Side-chain replacements in a nanobody designed against a DUF1876 protein

The target was a DUF1876 domain-containing protein from Pseudomonadota: MPFHPYADEAATLRIGELTAENRLDRVSLHGSLDLTRDRAGLDRARRLKGLVDAALAVLEAEADRLPEAVETGGNTDSVRNPFG

The starting nanobody, numbered sequentially rather than by an antibody scheme, was: EVQLVESGGGLVQPGGSLRLSCAASGFTISDVISSWVRQAPGKGLEWIGRITLLGVTSYNPSLKSLVTISRDNSKNTLYLQMNSLRAEDTATYYCATLQFDDDTGKAVNYWGQGTTVTVSS

The predicted pose of the binder on its target:
Amino acid sequence: MPFHPYADEAATLRIGELTAENRLDRVSLHGSLDLTRDRAGLDRARRLKGLVDAALAVLEAEADRLPEAVETGGNTDSVRNPFG
Amino acid sequence: EVQLVESGGGLVQPGGSLRLSCAASGFTISDVISSWVRQAPGKGLEWIGRITLLGVTSYNPSLKSLVTISRDNSKNTLYLQMNSLRAEDTATYYCATLQFDDDTGKAVNYWGQGTTVTVSS
């Protein structure tokens, strides 16, 4: 499933152990990612940059219309799943 | 597979109007940023404008009064309306979309093949 930043509530993308989850009002990144000084790390770094570049393009194109903040449950992002 | 196919070009008289179409397949046009770009013979690429996922349009200031970008999501198609055409608007017109490409790990522009507009009496 192609990952188009902010286009749906369903797409996911994995880079190493980092997961990106798409939502209309955010792209959530969770997990971990080692950018090792080897060919695998170079590949992971390039993929992360590409993801961020795509998301940033949307945000910059809409910059004059972006709200100061999106409305979310304020502490949900700060409460980690203790089991995962 | 991602495809963009422009159509609607042709010969038009000065002062005329023309609507170009860009039919998208292999993806949903409203999921991505889309742009129109043109290239006059012997010249570089000139950015015309873009439309975002929310339908927010932005235009090259020198063309803003002459062009309108829209899309019809039910037809998966992007449009460029051009008015008051002049000889200097003779060009090949391209649509493009910006997408994250899993294979390369890059944000990549996908381009159509272009449609040619000739403004001549």

All structures and effects came from comparing computer predictions of the complex, and none was measured.

The first mutant changed aspartate 102 to valine in the binder's CDR3. This read as a probable gain in predicted affinity. Asp102 had offered only a backbone hydrogen bond to target Arg47. Valine kept that bond and also packed against Pro2 and Phe3 in the target's N-terminal loop, while binder Phe100 picked up target Ala54. A nonpolar side chain presumably suited the proline and phenyl rings better than a carboxylate did. This mutant became the parent sequence.

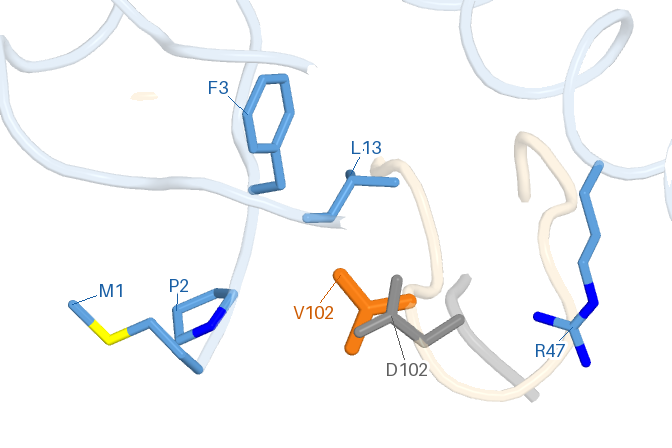
Aspartate 102 to valine, with the old side chain gray, the new one orange, and target residues including Pro2, Phe3 and Arg47 blue. Only one of the repeated predictions is pictured each time, with dashes for its possible hydrogen bonds; the text goes by what most predictions agree on, which may be fewer bonds.

In CDR2, the next replacement was threonine 52 to lysine. Predicted affinity turned out far lower. Thr52 had rested against Ala61 and Glu62 on a target helix and formed a hydrogen bond with Glu62. With lysine, no reliable binding arrangement emerged. A positive charge near a glutamate can look attractive, but the long chain probably could not fit where threonine had sat.

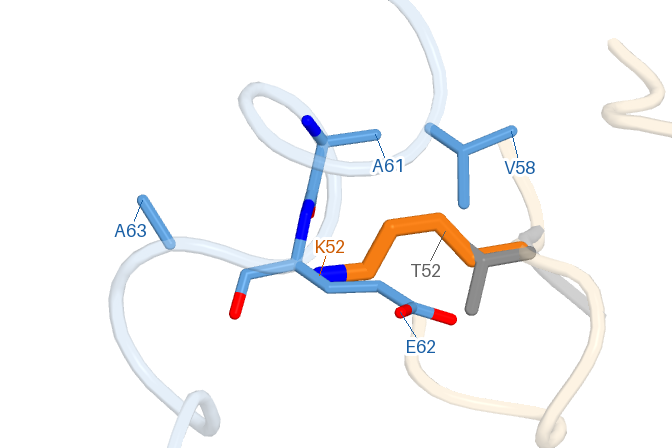
Threonine 52 to lysine, overlaid on the parent pose beside target Val58, Ala61 and Glu62.

Following the replacement of valine 32 to glutamate in CDR1, computed affinity fell sharply relative to the parent sequence. Val32 had leaned on target His4, whereas the mutant could not be placed on the target with confidence. A longer, charged side chain may have been costly to accommodate at a spot that a compact hydrocarbon had filled.

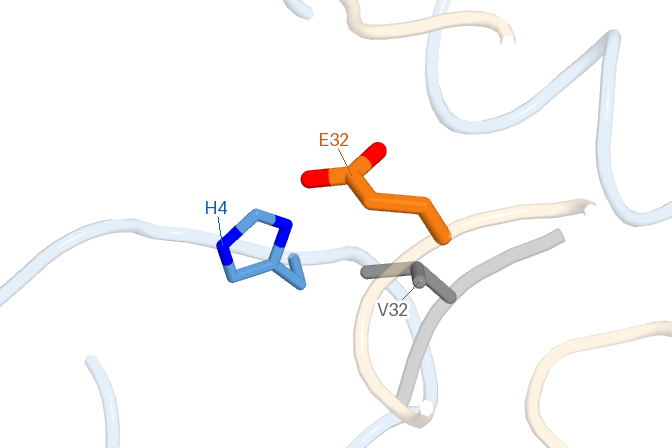
Valine 32 to glutamate, shown with target His4.

A more conservative replacement, valine 32 to leucine, was expected to weaken binding. Leucine still met target His4, and a backbone hydrogen bond appeared between binder Gly105 and target Gly50. However, binder Gln99 lost His4, and binder Val102 came away from target Pro2 and Phe3. The extra bulk seemed to disturb how CDR3 lay against the target's N-terminal loop, so Val32 stayed.

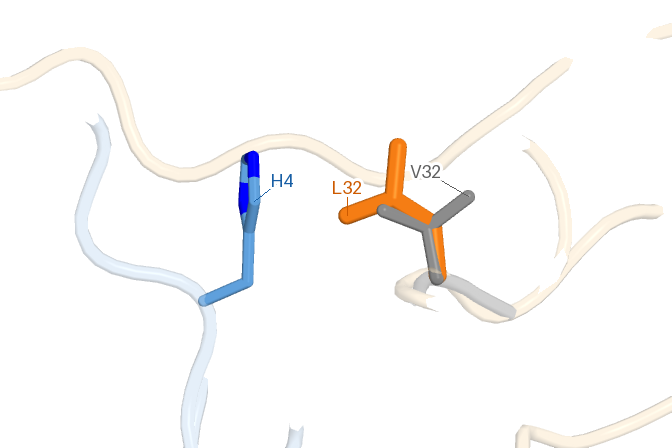
Valine 32 to leucine, next to target His4.

With glutamine 99 changed to leucine in CDR3, the binder was predicted to underperform the parent sequence. Gln99 had packed against target His4, but leucine only grazed it. Histidine is polar as well as aromatic, and the longer reach and flat amide of glutamine may have matched it better than a forked hydrocarbon tip.

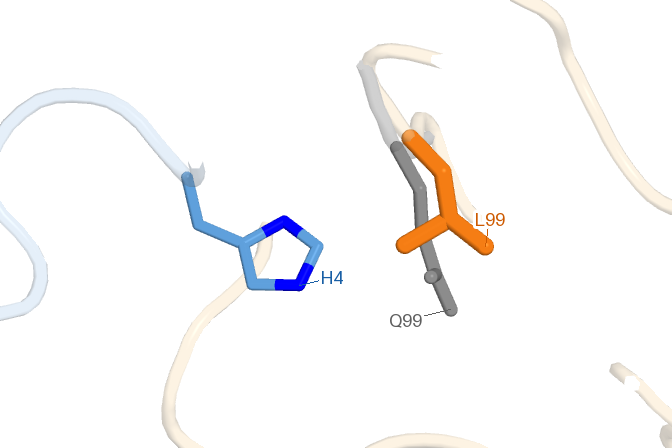
Glutamine 99 to leucine, with target His4 alongside.

The prediction for aspartate 31 to leucine, in CDR1, pointed to a large loss in affinity. Asp31 had lain against His4 and Ala7 of the target loop, and the mutant had no dependable modelled complex. The position may have favored a small polar group, although there were no new contacts from which to confirm that.

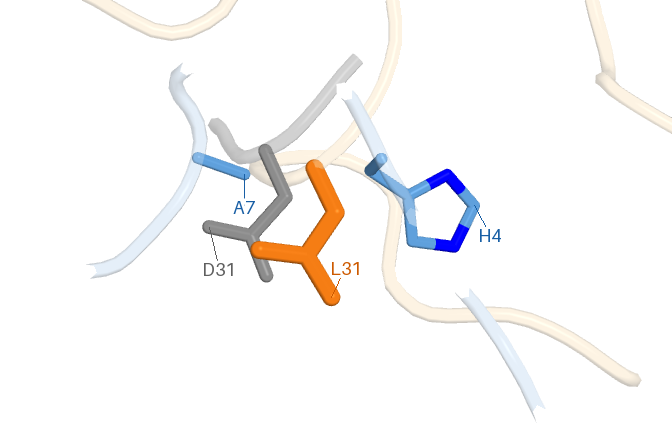
Aspartate 31 to leucine, near target His4 and Ala7.

After alanine 107 was changed to phenylalanine in CDR3, modelled affinity came out much lower. The methyl group of Ala107 had touched Ala54 on the target helix. With phenylalanine, the binder found no convincing position. An alanine facing another alanine often marks a close approach between chains, and there was probably too little room for a ring.

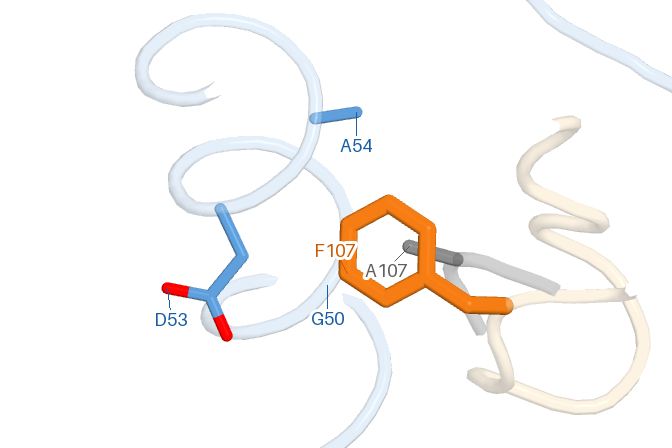
Alanine 107 to phenylalanine, with target Gly50, Asp53 and Ala54.

On changing valine 56 to aspartate in CDR2, predicted affinity held at about the level of the parent sequence. Val56 had contacted target Glu62 and Arg65, and aspartate retained only Arg65. Binder Thr52 also lost its hydrogen bond to Glu62, and binder Leu54 lost its packing there. Attraction between the new carboxylate and the arginine may have offset those losses. The replacement was not carried forward.

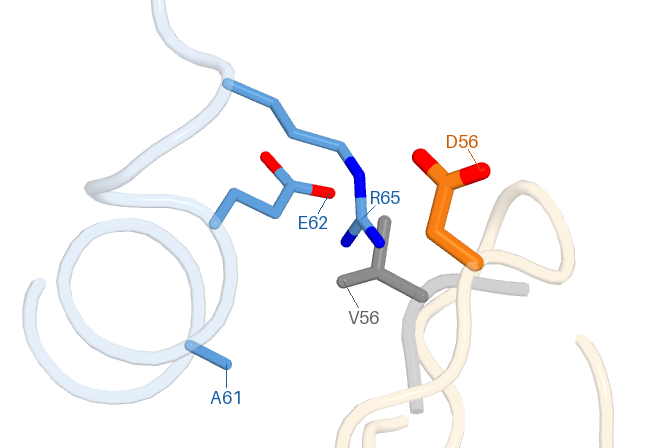
Valine 56 to aspartate, beside target Ala61, Glu62 and Arg65.

Changing threonine 52 to arginine was expected to weaken binding severely. The close fit of Thr52 against target Ala61 and Glu62, with its hydrogen bond, gave way to an uncertain placement of the whole binder. Like lysine, arginine could in principle pair with glutamate, but its length probably ruled that out so near the helix.

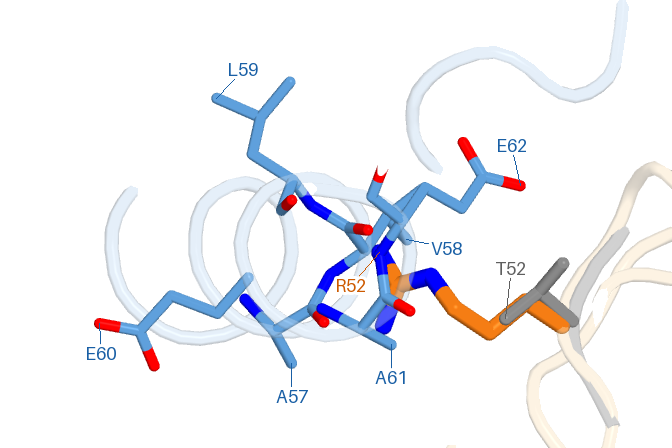
Threonine 52 to arginine, superimposed on the parent pose along target Ala57 through Glu62.

With glycine 105 changed to phenylalanine in CDR3, the binder was predicted to outbind the parent sequence by a wide margin. Gly105, having no side chain, had only brushed target Arg46, Arg47 and Gly50. The new ring reached Leu13 and Ile15 on a target strand and lay against Arg47 on the helix, while binder Phe100 gained target Phe3. The backbone hydrogen bonds from binder Val102 and Asp103 to Arg47 disappeared, but covering the nonpolar surface between strand and helix apparently more than repaid them. This mutant, carrying Val102 and Phe105, became the parent sequence.

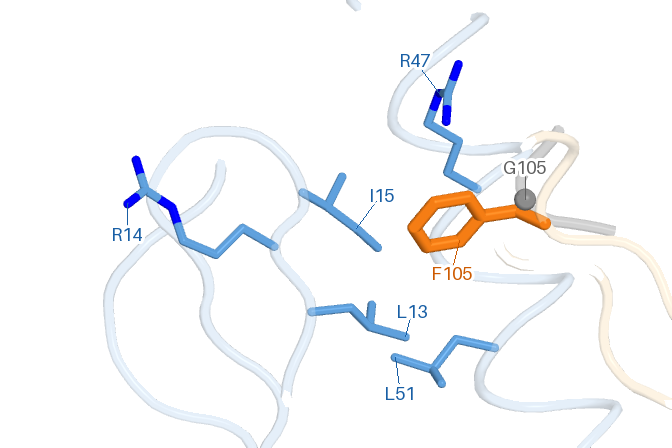
Glycine 105 to phenylalanine, among target Leu13, Ile15, Arg47 and Leu51.

The next mutant, valine 102 to alanine, read as a steep drop in predicted affinity. In the parent sequence, Val102 touched target Pro2, Phe3 and Leu13. Once it was trimmed to a methyl group, the complex could no longer be modelled with confidence. Alanine was probably too short to span this patch, suggesting that nonpolar character alone was not enough.

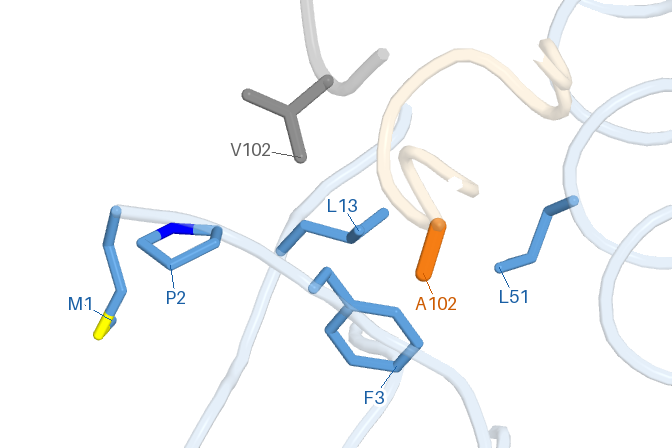
Valine 102 to alanine, laid over the parent pose with target Pro2, Phe3 and Leu13.

Computed affinity after changing threonine 52 to tyrosine turned out far lower. No trustworthy arrangement took the place of the threonine's packing on target Ala61 and Glu62. Tyrosine also has a hydroxyl, but holds it at the far end of a rigid ring, which was unlikely to reproduce the hydrogen bond to Glu62 without crowding the helix.

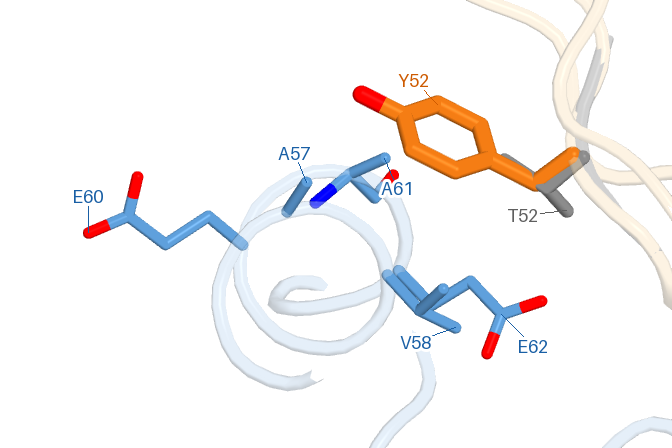
Threonine 52 to tyrosine, placed on the parent pose near target Val58, Ala61 and Glu62.

When alanine 107 was changed to valine, modelled affinity increased relative to the parent sequence. In this background, which included Phe105, Ala107 had no consistent contact with the target. Valine reached Asp53 and Ala54 on the target helix. Together with the earlier phenylalanine mutant at this position, that suggested a small gap with room for only modest growth. Val107 joined Val102 and Phe105 in the parent sequence.

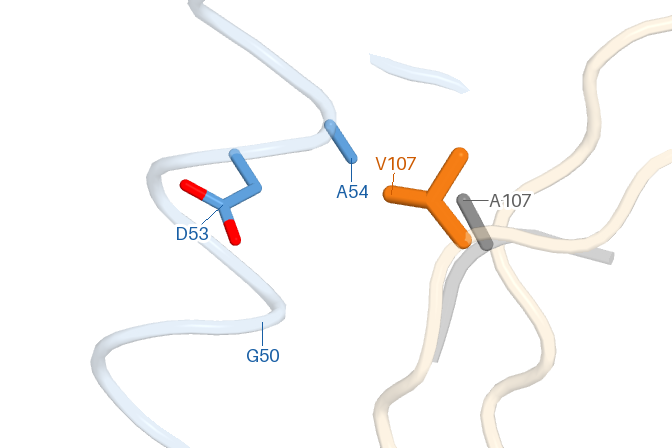
Alanine 107 to valine, shown with target Gly50, Asp53 and Ala54.

The replacement of threonine 52 to valine was expected to weaken binding greatly. Threonine had both packed on target Ala61 and Glu62 and bonded to the latter, while the valine mutant yielded no well-defined complex. Valine has nearly the same shape, with a methyl in place of the hydroxyl, so excess size could hardly explain this result. The likeliest inference was that the hydroxyl itself mattered beside the target's carboxylate.

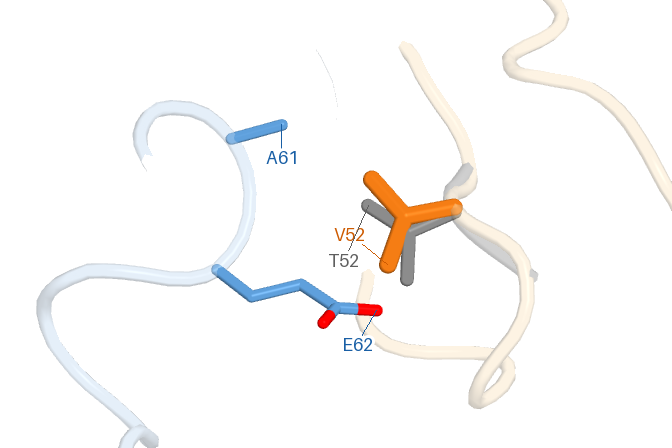
Threonine 52 to valine, overlaid on the parent pose at target Ala61 and Glu62.

Threonine 52 to arginine was then tried again, now alongside Phe105 and Val107. As long as it was included, the binder was predicted to fall far short of the parent sequence. Where threonine had engaged target Ala61 and Glu62, arginine again left the binding geometry unresolved. The added CDR3 packing apparently could not compensate for a poor fit in CDR2.

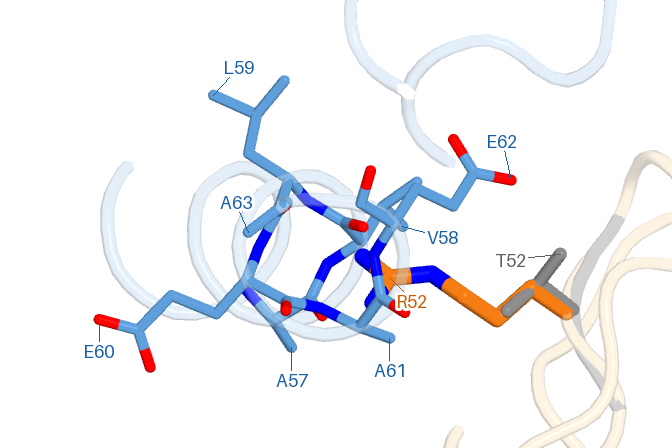
Threonine 52 to arginine, set on the parent pose with target Ala57 through Ala63.

For aspartate 31 to isoleucine, the computed verdict was a probable loss in affinity. Isoleucine kept the contacts with target His4 and Ala7. Elsewhere, binder Leu98 gained target Ala57, but binder Leu53 lost target Tyr6. The penalty was milder than that of leucine in the earlier background, yet both results suggested that a larger hydrophobic side chain suited this site less well than aspartate.

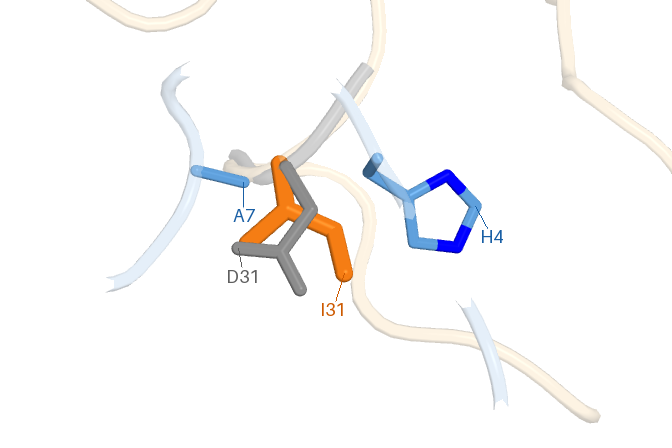
Aspartate 31 to isoleucine, beside target His4 and Ala7.

With valine 102 changed to tyrosine, predicted affinity proved lower. Val102 had packed on target Pro2 and Phe3, whereas tyrosine lay against Met1 and Pro2, nearer the end of the target chain. Giving up Phe3 for a possibly mobile terminal residue seemed a poor exchange. Considered with aspartate and alanine, this pointed to a preference for a medium-sized nonpolar side chain.

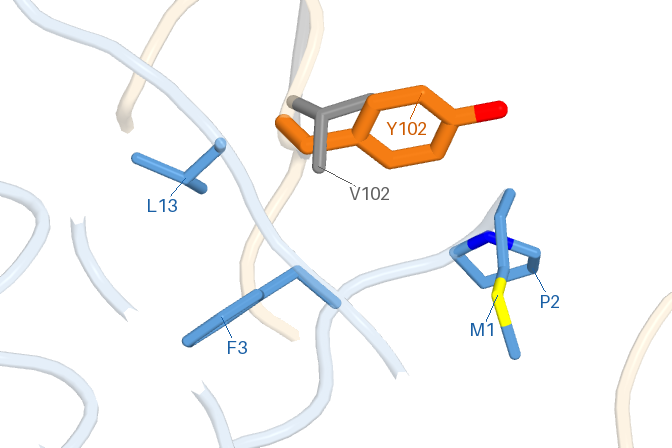
Valine 102 to tyrosine, with target Met1, Pro2, Phe3 and Leu13.

After leucine 53 was changed to lysine in CDR2, modelled affinity decreased sharply against that of the parent sequence. Leu53 had bridged Tyr6 and Ala7 in the target loop and Val58 on the target helix. Lysine held on to Ala7 alone. Its slender, charged chain was probably a poor filler for this largely hydrophobic junction, and leucine was retained.

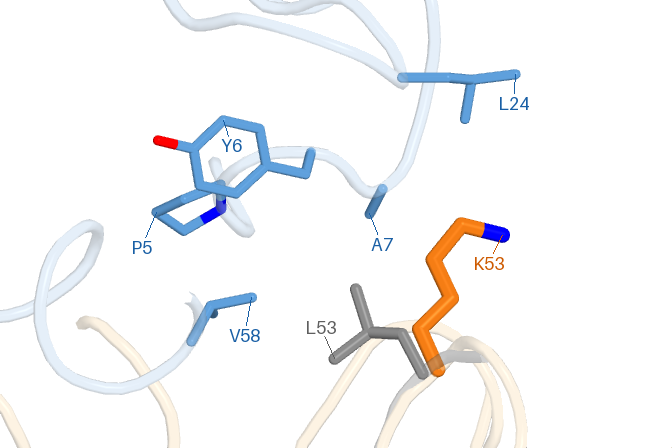
Leucine 53 to lysine, among target residues including Tyr6, Ala7 and Val58.

The best design in the series combined aspartate 102 to valine, glycine 105 to phenylalanine and alanine 107 to valine. It ranked far above the start in predicted binding, and its interface was modelled with confidence. Its sequence was: EVQLVESGGGLVQPGGSLRLSCAASGFTISDVISSWVRQAPGKGLEWIGRITLLGVTSYNPSLKSLVTISRDNSKNTLYLQMNSLRAEDTATYYCATLQFDVDTFKVVNYWGQGTTVTVSS

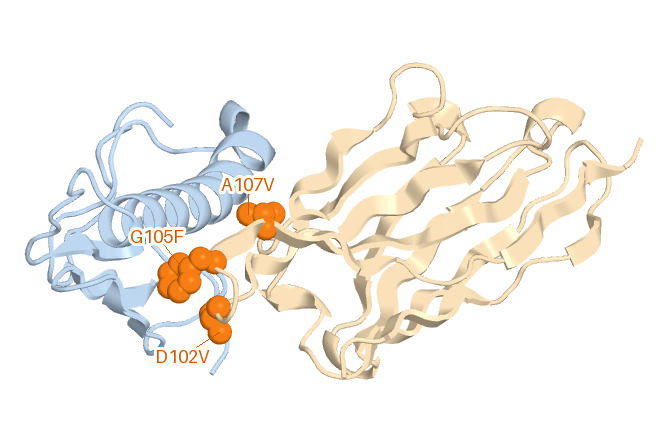
The whole final complex, with the target pale blue, the binder pale orange and the side chains that differ from the start as orange spheres.

Against this target, the predictions favored a CDR3 with nonpolar side chains sized to their sites. The largest gain came from phenylalanine at binder position 105, covering target Leu13, Ile15 and Arg47. Valine suited position 102, against target Pro2 and Phe3, and position 107, against target Asp53 and Ala54. Binder Phe100 packed on target Phe3, Gly50, Leu51 and Ala54, and binder Ile33 and Arg50 lay farther along the helix, though these positions were never varied.

Elsewhere, the predictions favored a small hydroxyl-bearing threonine at binder position 52 beside target Glu62, and a hydrophobic leucine at 53 between the target's loop and helix. Around target His4, they preferred binder Asp31, Val32 and Gln99, while position 56 accepted either valine or aspartate. They argued against long, bulky or purely nonpolar residues at 52, lysine at 53, charge or extra bulk at 32, and branched hydrocarbons at 31 and 99. They also disfavored a ring at 107 and an acidic, very small or aromatic side chain at 102.